# Editing a minibinder against a DUF5082 protein

The target is a DUF5082 domain-containing protein from Lachnospiraceae. Its site is a helical surface where aliphatic side chains and tyrosines lie among charged and polar residues.

Target sequence: MAKKNDRKEYNKLKKKKADNKKQQEQCQSEIDVLDEKIERLKAAYRKLDDAKEAIDDIKHNQRNMINSDLYQCMWTGSNAQECYDSCESGNLYTAYDGYVSNIDAAEDAINWEINTLKEKMNEKYGVLSGLVNAWDDLCTKIQNFFN

Starting 94-residue minibinder: MEEKIEEAIEKAKEFLEKYEGKKLSEEEKEEAIKLADELIKAISSLPGGEKFKEYFEAEIEAMLLIKDGSKEILDLLKIAIDILKFLLRKKRNQ

The two are predicted to dock like this:
Amino acid sequence: MAKKNDRKEYNKLKKKKADNKKQQEQCQSEIDVLDEKIERLKAAYRKLDDAKEAIDDIKHNQRNMINSDLYQCMWTGSNAQECYDSCESGNLYTAYDGYVSNIDAAEDAINWEINTLKEKMNEKYGVLSGLVNAWDDLCTKIQNFFN
Amino acid sequence: MEEKIEEAIEKAKEFLEKYEGKKLSEEEKEEAIKLADELIKAISSLPGGEKFKEYFEAEIEAMLLIKDGSKEILDLLKIAIDILKFLLRKKRNQ
């Protein structure tokens, strides 16, 4: 009864400890994946934020060229309103304004996703803390088993 | 060169006509991304367009990470077509 049953219980504790170690490793792997996604999202945000500033510069340069085309169109006797509408209505400002608006939406979506991932990471750290506490208890039970 | 750009535009337009307002399968999202890459390459090859490549690629990366990007990739195709058509018209006038 004593020695044979004691060895069986000891081996069960060792198995629980090994299972806990695997669970800690999986939990840490999940944290690492979340952290990598957050860093990739932050990098994308920075590039999109730089893009908005660069697009404003491109827009101003293109506007100067469009204004020059408008003056040339008026020299040829074209209707000024038709020239103005063609330069603005079918072209650059609509496309660039749409792109800037799309960047704003993407930046907002990135910030919300980062927040969601941080919340998931905090939950995983809570689970990991519980696993570490259980590990410590198992180590103590094993260390004291034959006392 | 411009003939291949016009072909990329037409392929993207056909895709938009077929899928506008629809949720894309993963295979259809892959096709949309390939079309966007073709348009982005064309944009970056034209004067005034070279900075867009990096920015479009960052937007695609964000959309892939957020998981639900059917509307966003279709909107990106529309924006890319509009920018490309403008840059082509500007080049022909110079």

All structures and outcomes here are computed predictions, not laboratory measurements. Every edit is in the binder, and each mutant is compared with the parent sequence, meaning the best design so far. Edits carry forward only where stated.

## 1. Phe56→Ile

Phe56, in binder helix 3, rests against target Tyr99. Phe56→Ile probably impairs binding, according to the prediction. The mutant cannot be placed reliably on the target, perhaps because isoleucine lacks a flat ring to meet the tyrosine.

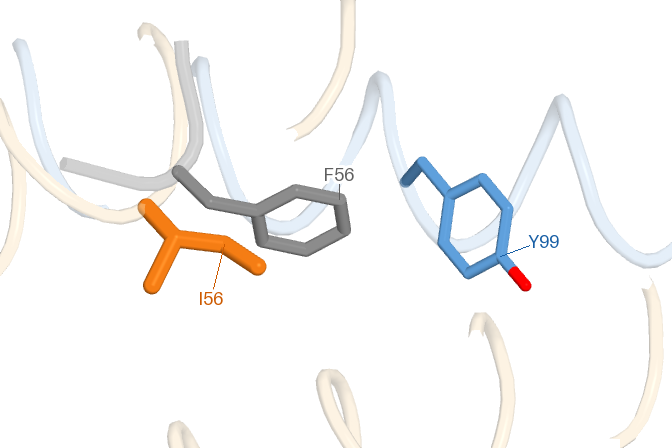
Phe56→Ile beside target Tyr99, with the old side chain gray, the new one orange and target residues blue. Each close-up shows one of several predicted models, with close polar atoms joined by dashes; some don't hold up in repeat predictions, and the text doesn't count them.

## 2. Glu61→Met + Ala62→Ser

In helix 3, Glu61 forms a salt bridge with target Arg40, and Ala62 touches target Ile110. The way I see it, the pair is a predicted loss for binding. No dependable arrangement emerges. Removing the charge or putting a hydroxyl against a hydrophobic residue could be responsible.

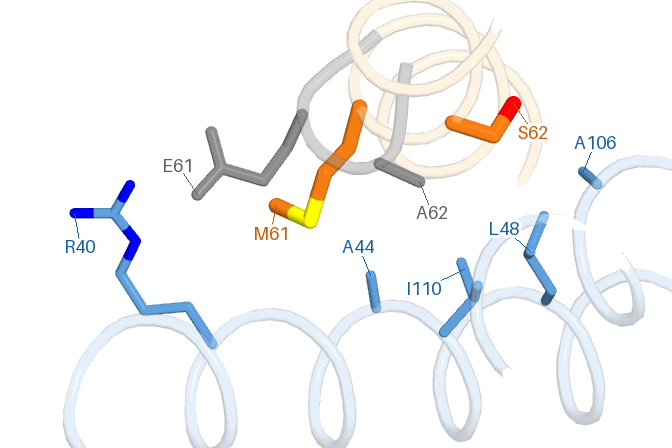
Glu61→Met + Ala62→Ser near target Arg40 and Ile110.

## 3. Leu65→Ile

Leu65, in helix 3, lies against target Arg40 and Leu41. Once Leu65→Ile is made, the binder is predicted to bind far more tightly, and this becomes the parent sequence. Ile65 keeps both contacts and adds target Lys37. Binder Glu59 now reaches target Ala106, and binder Ile66 reaches target Ile110 and Glu113. Branching nearer the backbone may seat this whole stretch better.

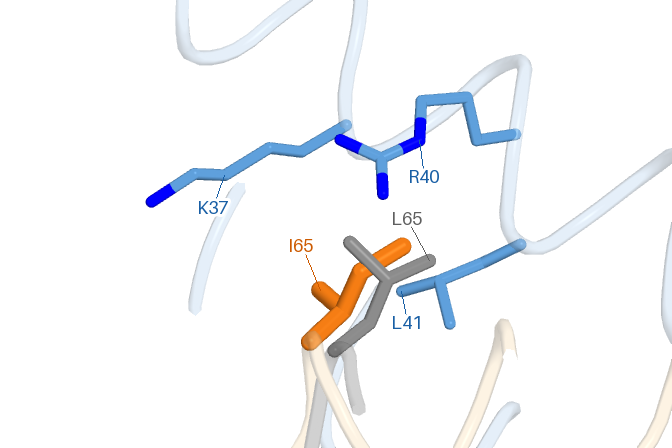
Leu65→Ile with target Lys37, Arg40 and Leu41.

## 4. Ala58→Gly

Ala58, in helix 3, nestles among target Ala44, Lys47 and Leu48. With Ala58→Gly, affinity is expected to decrease sharply. The bound position becomes uncertain. Glycine removes a space-filling methyl group and probably loosens the helix too.

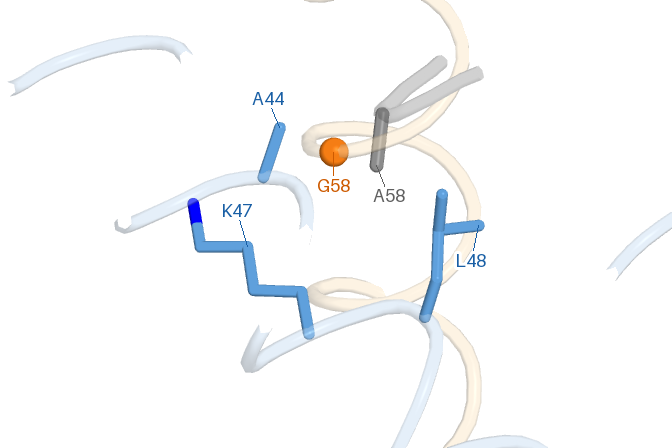
Ala58→Gly with target Ala44, Lys47 and Leu48.

## 5. Phe52→Met + Arg89→Ala

Phe52, in helix 3, contacts target Ile58, Tyr96 and Tyr99, while Arg89, in helix 4, grazes target Ser86. Think of the pair as roughly neutral for predicted binding. Met52 retains only target Tyr99, and Ala89 has no consistent partner. A flexible hydrophobic chain may be an adequate substitute for the ring.

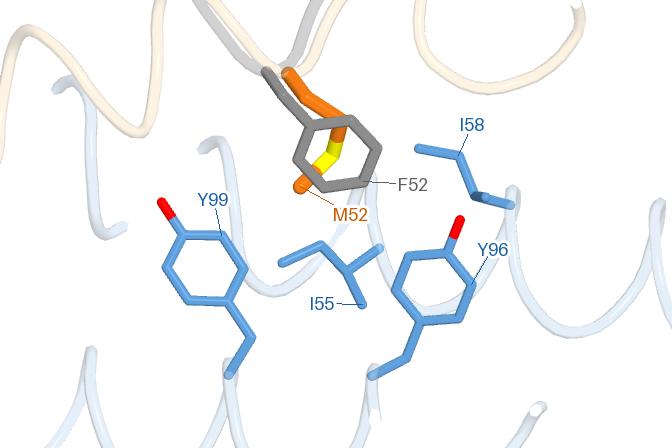
Phe52→Met near target Ile58, Tyr96 and Tyr99.

## 6. Glu59→Val

Glu59, in helix 3, hydrogen-bonds to target Asn102 and touches target Ala106. The computed verdict on Glu59→Val: a badly impaired binder. It finds no convincing fit, possibly because valine has neither glutamate's reach nor its carboxylate.

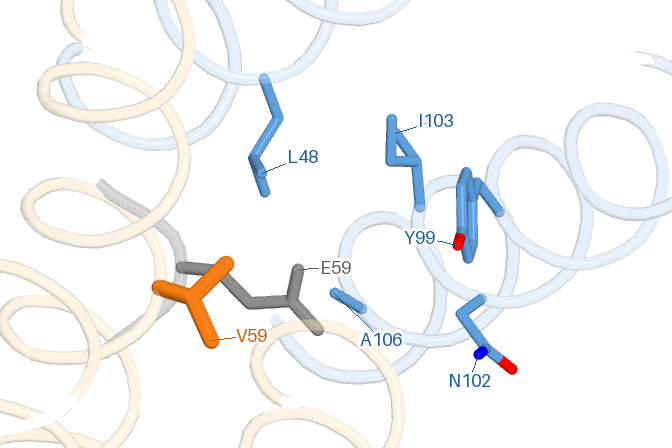
Glu59→Val near target Asn102 and Ala106.

## 7. Ile65→Val + Asp82→Leu

Ile65 meets target Lys37, Arg40 and Leu41, and Asp82, in helix 4, meets target Ala95. Together these edits are predicted to impair binding severely. The new contacts cannot be read reliably. Valine may underfill the space isoleucine occupies, but the leucine could equally be the cause.

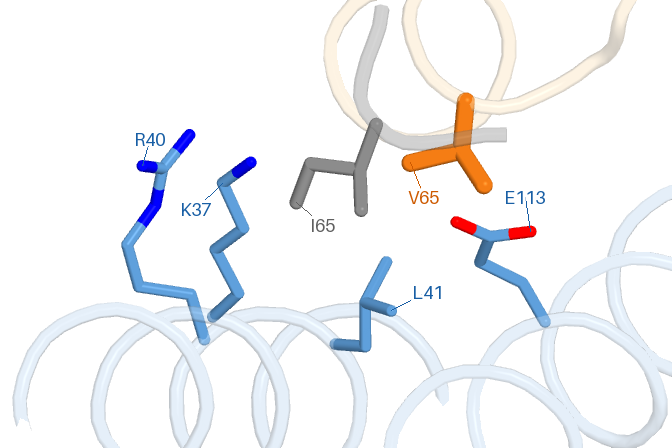
Ile65→Val near target Lys37, Arg40 and Leu41.

## 8. Lys90→Arg

Lys90, in helix 4, only brushes target Gln62 and Met65. As I read the prediction, Lys90→Arg is essentially a non-event for binding. Arg90 settles against target Met65, and the backbone of binder Gly48 hydrogen-bonds to target Gln62. These added contacts bring no evident benefit.

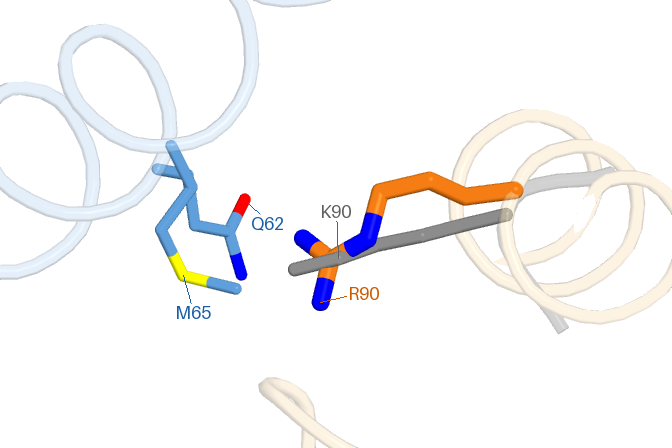
Lys90→Arg with target Gln62 and Met65.

## 9. Ile79→Leu + Asp82→Glu

In helix 4, Ile79 sits against target Gly98, Tyr99 and Asn102, and Asp82 against target Ala95. With both edits in place, the modelled binder holds on more loosely.

The binder shifts: Leu79 meets target Ala95, Tyr96 and Tyr99, and Glu82 meets target Asn91 and Leu92. Binder Phe52 trades both target tyrosines for target Ile55, and binder Glu59 loses target Ala106. Fresh contacts from binder Tyr55 apparently fail to compensate.

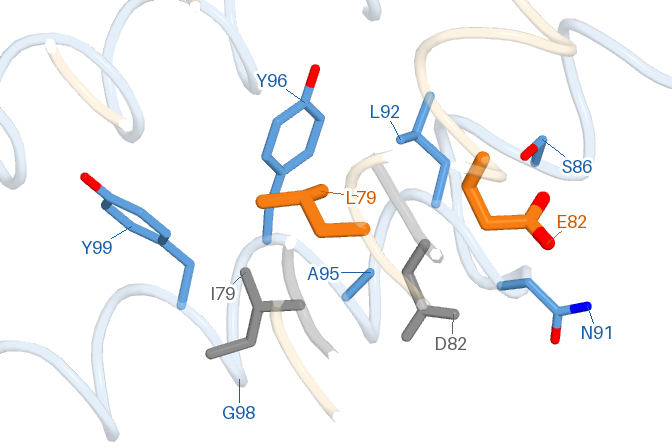
Ile79→Leu + Asp82→Glu near target Asn91, Leu92, Ala95 and Tyr99.

## 10. Asp75→Phe

Asp75, in helix 4, makes glancing contact with target Asn102. In the event of Asp75→Phe, predicted affinity more or less stays put. Phe75 leans on that asparagine, whose polar amide probably offers a ring little reward.

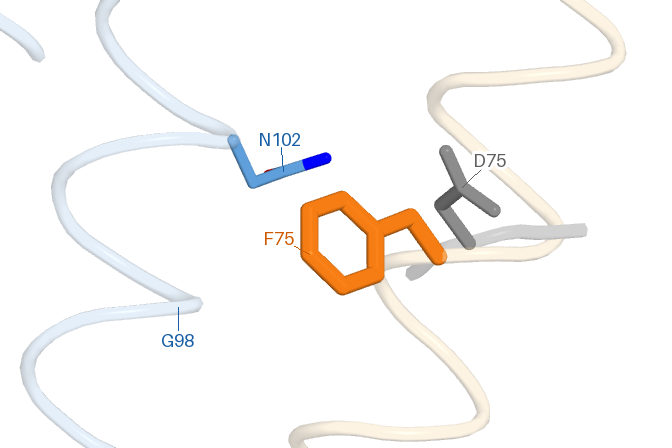
Asp75→Phe with target Gly98 and Asn102.

## 11. Leu76→Pro + Phe86→Ile

In helix 4, Leu76 touches target Tyr99 and Phe86 touches target Leu92. Think of this pair as a downgrade to predicted binding. Ile86 keeps its partner, but Pro76 has no lasting contact, and binder Ile79 loses target Gly98. Helix distortion by proline is plausible, though that edit is not isolated.

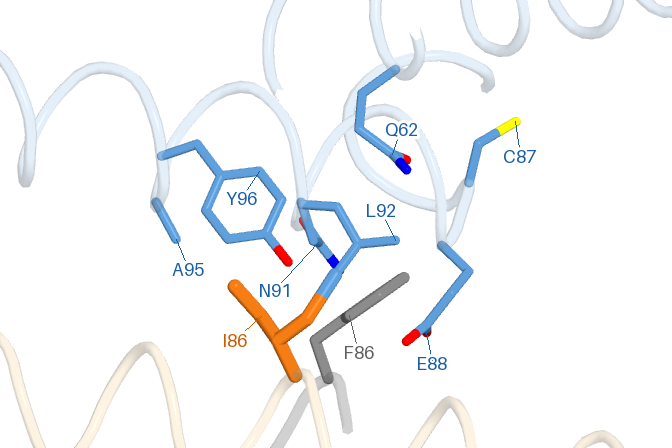
Phe86→Ile near target Asn91 and Leu92.

## 12. Glu54→Asp

Glu54, in helix 3, just reaches target Lys47. The computed verdict on Glu54→Asp: a roughly equivalent binder. Asp54 has no persistent partner, binder Phe86 gains target Glu88, and binder Leu76 loses target Tyr99. The faint lysine contact seems to contribute little in this parent sequence.

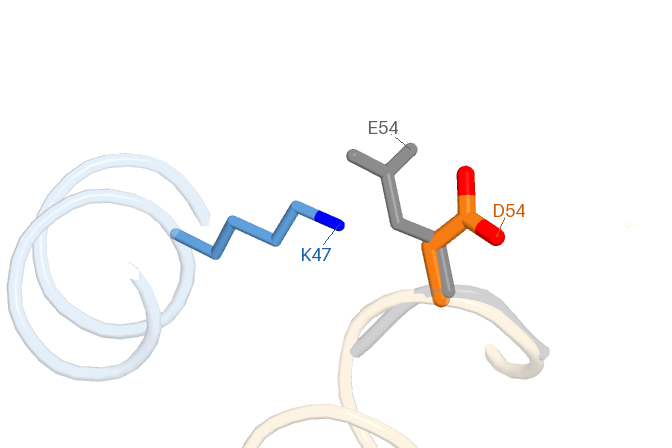
Glu54→Asp beside target Lys47.

## 13. Glu59→Lys

This edit reverses the charge of Glu59, the partner of target Asn102 and Ala106. Glu59→Lys probably impairs binding greatly, going by the prediction. No trustworthy bound position appears. Lysine is long and polar, so those properties alone seem insufficient here.

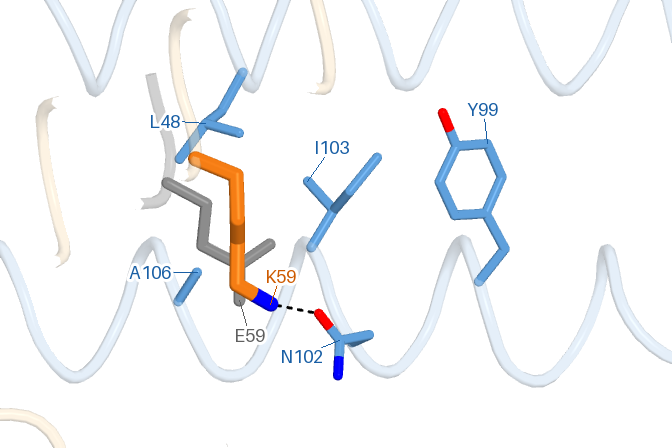
Glu59→Lys near target Leu48, Asn102 and Ala106.

## 14. Glu59→Asp

Here the side chain contacting target Asn102 and Ala106 keeps its charge but loses a methylene. The way I see it, Glu59→Asp is a large predicted loss for binding. Placement is again uncertain. Taken with valine and lysine, this suggests that the position needs glutamate's length and chemistry together.

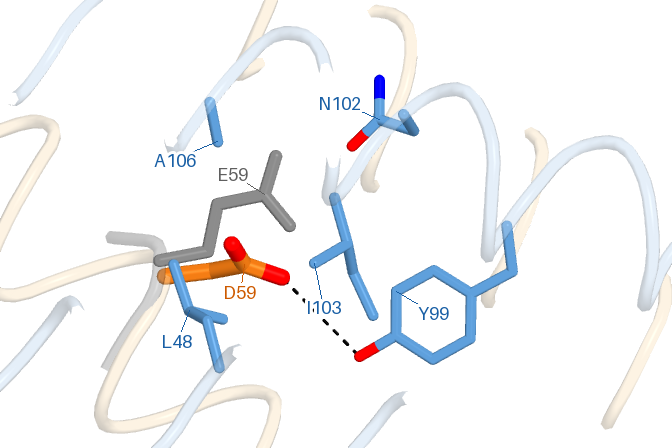
Glu59→Asp near target Tyr99, Asn102 and Ala106.

## 15. Phe86→Glu

Phe86 rests on target Leu92. Once Phe86→Glu is made, the binder is expected to bind more tightly, and the edit joins the parent sequence. Glu86 touches both target Asn91 and Leu92, while binder Ile83 gains target Tyr99 and binder Leu76 loses it. Glutamate may suit this mixed patch, offering methylenes to the leucine and a charged tip to water.

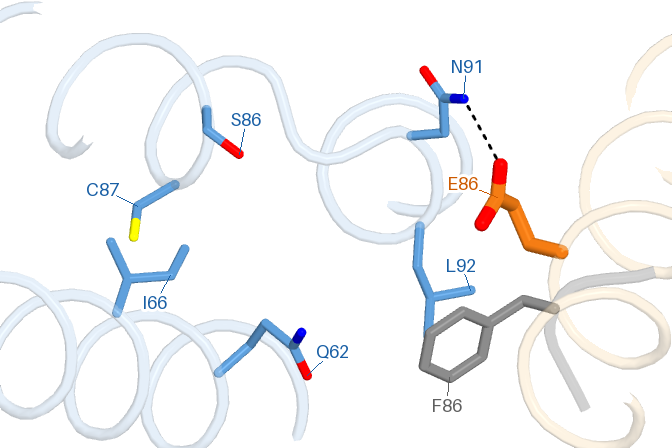
Phe86→Glu near target Asn91 and Leu92.

## 16. Ile66→Leu + Lys67→Glu

In the loop after helix 3, Ile66 contacts target Ala109, Ile110 and Glu113, while Lys67 has no regular partner. With these edits, affinity is predicted to decrease. Leu66 loses target Ile110, and Glu67 sits near the similarly negative target Glu113. Other losses include binder Met63's contact with target Ala106. Poorer packing, repulsion or both could explain it.

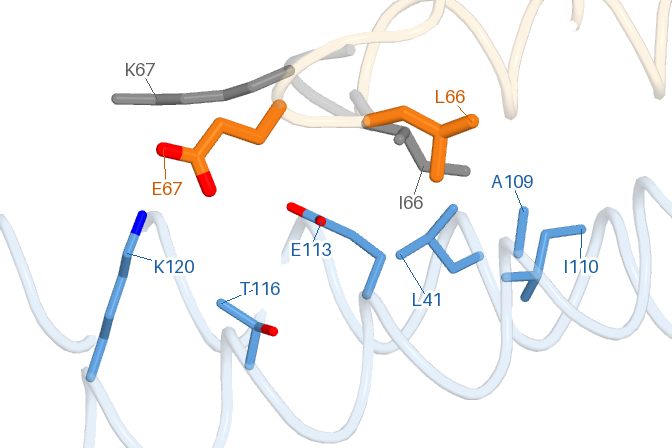
Ile66→Leu + Lys67→Glu near target Ala109, Ile110 and Glu113.

## 17. Glu54→Asp + Ala58→Gly

In the current parent sequence, Glu54 forms a salt bridge with target Lys47, which Ala58 also touches. Think of the pair as a major downgrade to modelled binding.

Asp54 still touches the lysine but loses the bridge and approaches negative target Asp50. Gly58 makes only faint contacts, and binder Phe56 loses target Tyr99. The earlier single edits point to glycine as the main cause, although aspartate may cost more now.

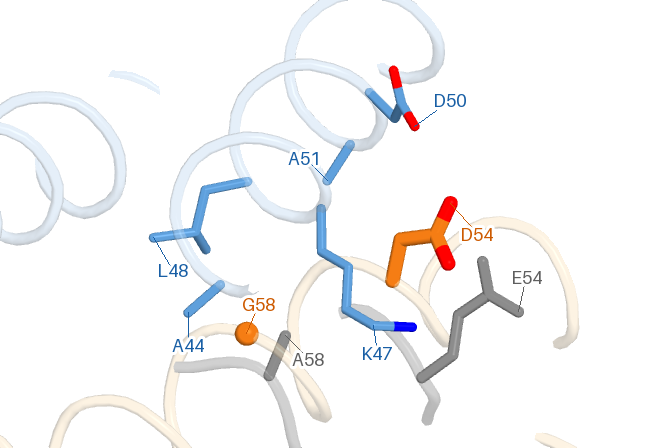
Glu54→Asp + Ala58→Gly near target Ala44, Lys47 and Asp50.

## 18. Lys51→Gln + Glu72→Ile

Lys51, in helix 3, lies against target Ile58, and Glu72, in helix 4, skims target Asn102, Ala105, Ala106 and Ala109. The computed verdict on this mutant: an improved binder, so both edits are kept.

Gln51 only grazes target Ala54 and Ile58. Ile72 covers target Ala105 and Ala106 and makes a backbone hydrogen bond with target Asn102, which loses its bond to binder Glu59. Burying the alanines plausibly helps, but neither edit is tested alone.

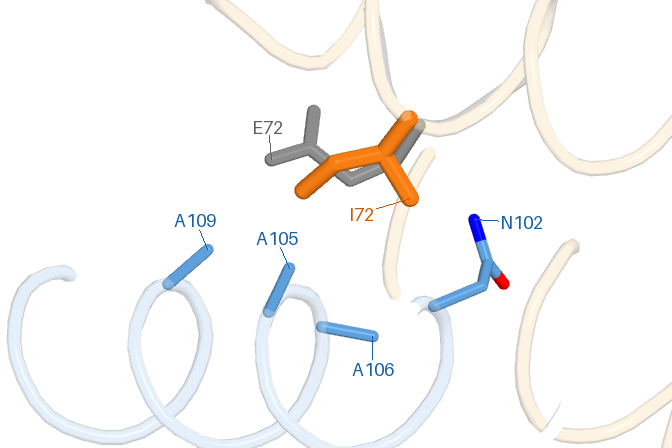
Glu72→Ile with target Asn102, Ala105, Ala106 and Ala109.

## What this target wants from a binder

The best design carries Lys51→Gln + Leu65→Ile + Glu72→Ile + Phe86→Glu. Its interface is confidently modelled, and its predicted binding is far better than at the start.

Final sequence: MEEKIEEAIEKAKEFLEKYEGKKLSEEEKEEAIKLADELIKAISSLPGGEQFKEYFEAEIEAMLIIKDGSKIILDLLKIAIDILKELLRKKRNQ

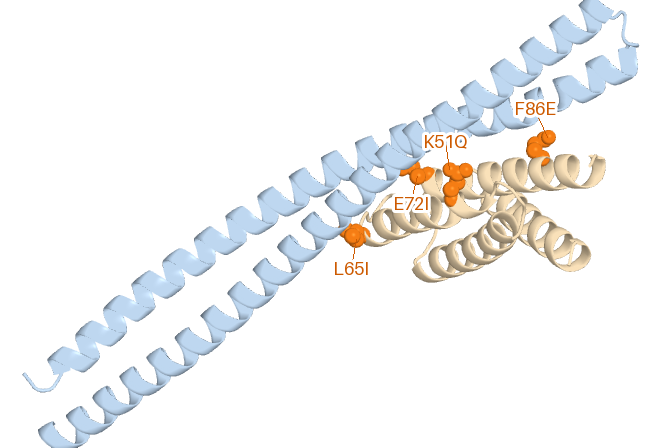
The final complex, with the target pale blue, the binder pale orange and side chains that differ from the start as orange spheres.

Along binder helix 3, the predictions favor isoleucine at 65 against target Lys37, Arg40 and Leu41, alanine at 58, and phenylalanine at 56 against target Tyr99. They favor glutamate at 59 over every replacement tried, although its hydrogen bond is absent from the best design. Paired edits give weaker support for keeping binder Glu61 opposite target Arg40, along with the hydrophobic binder residues Ala62, Ile66 and Ile79.

On helix 4, the predictions favor glutamate at 86 beside target Asn91 and Leu92 and, together with binder Gln51, isoleucine at 72 over the target's alanines. They argue against glycine at 58 and, less certainly, against proline at 76 or a negative charge near target Glu113. Even conservative swaps deserve care, since side-chain length and branching can change predicted binding greatly.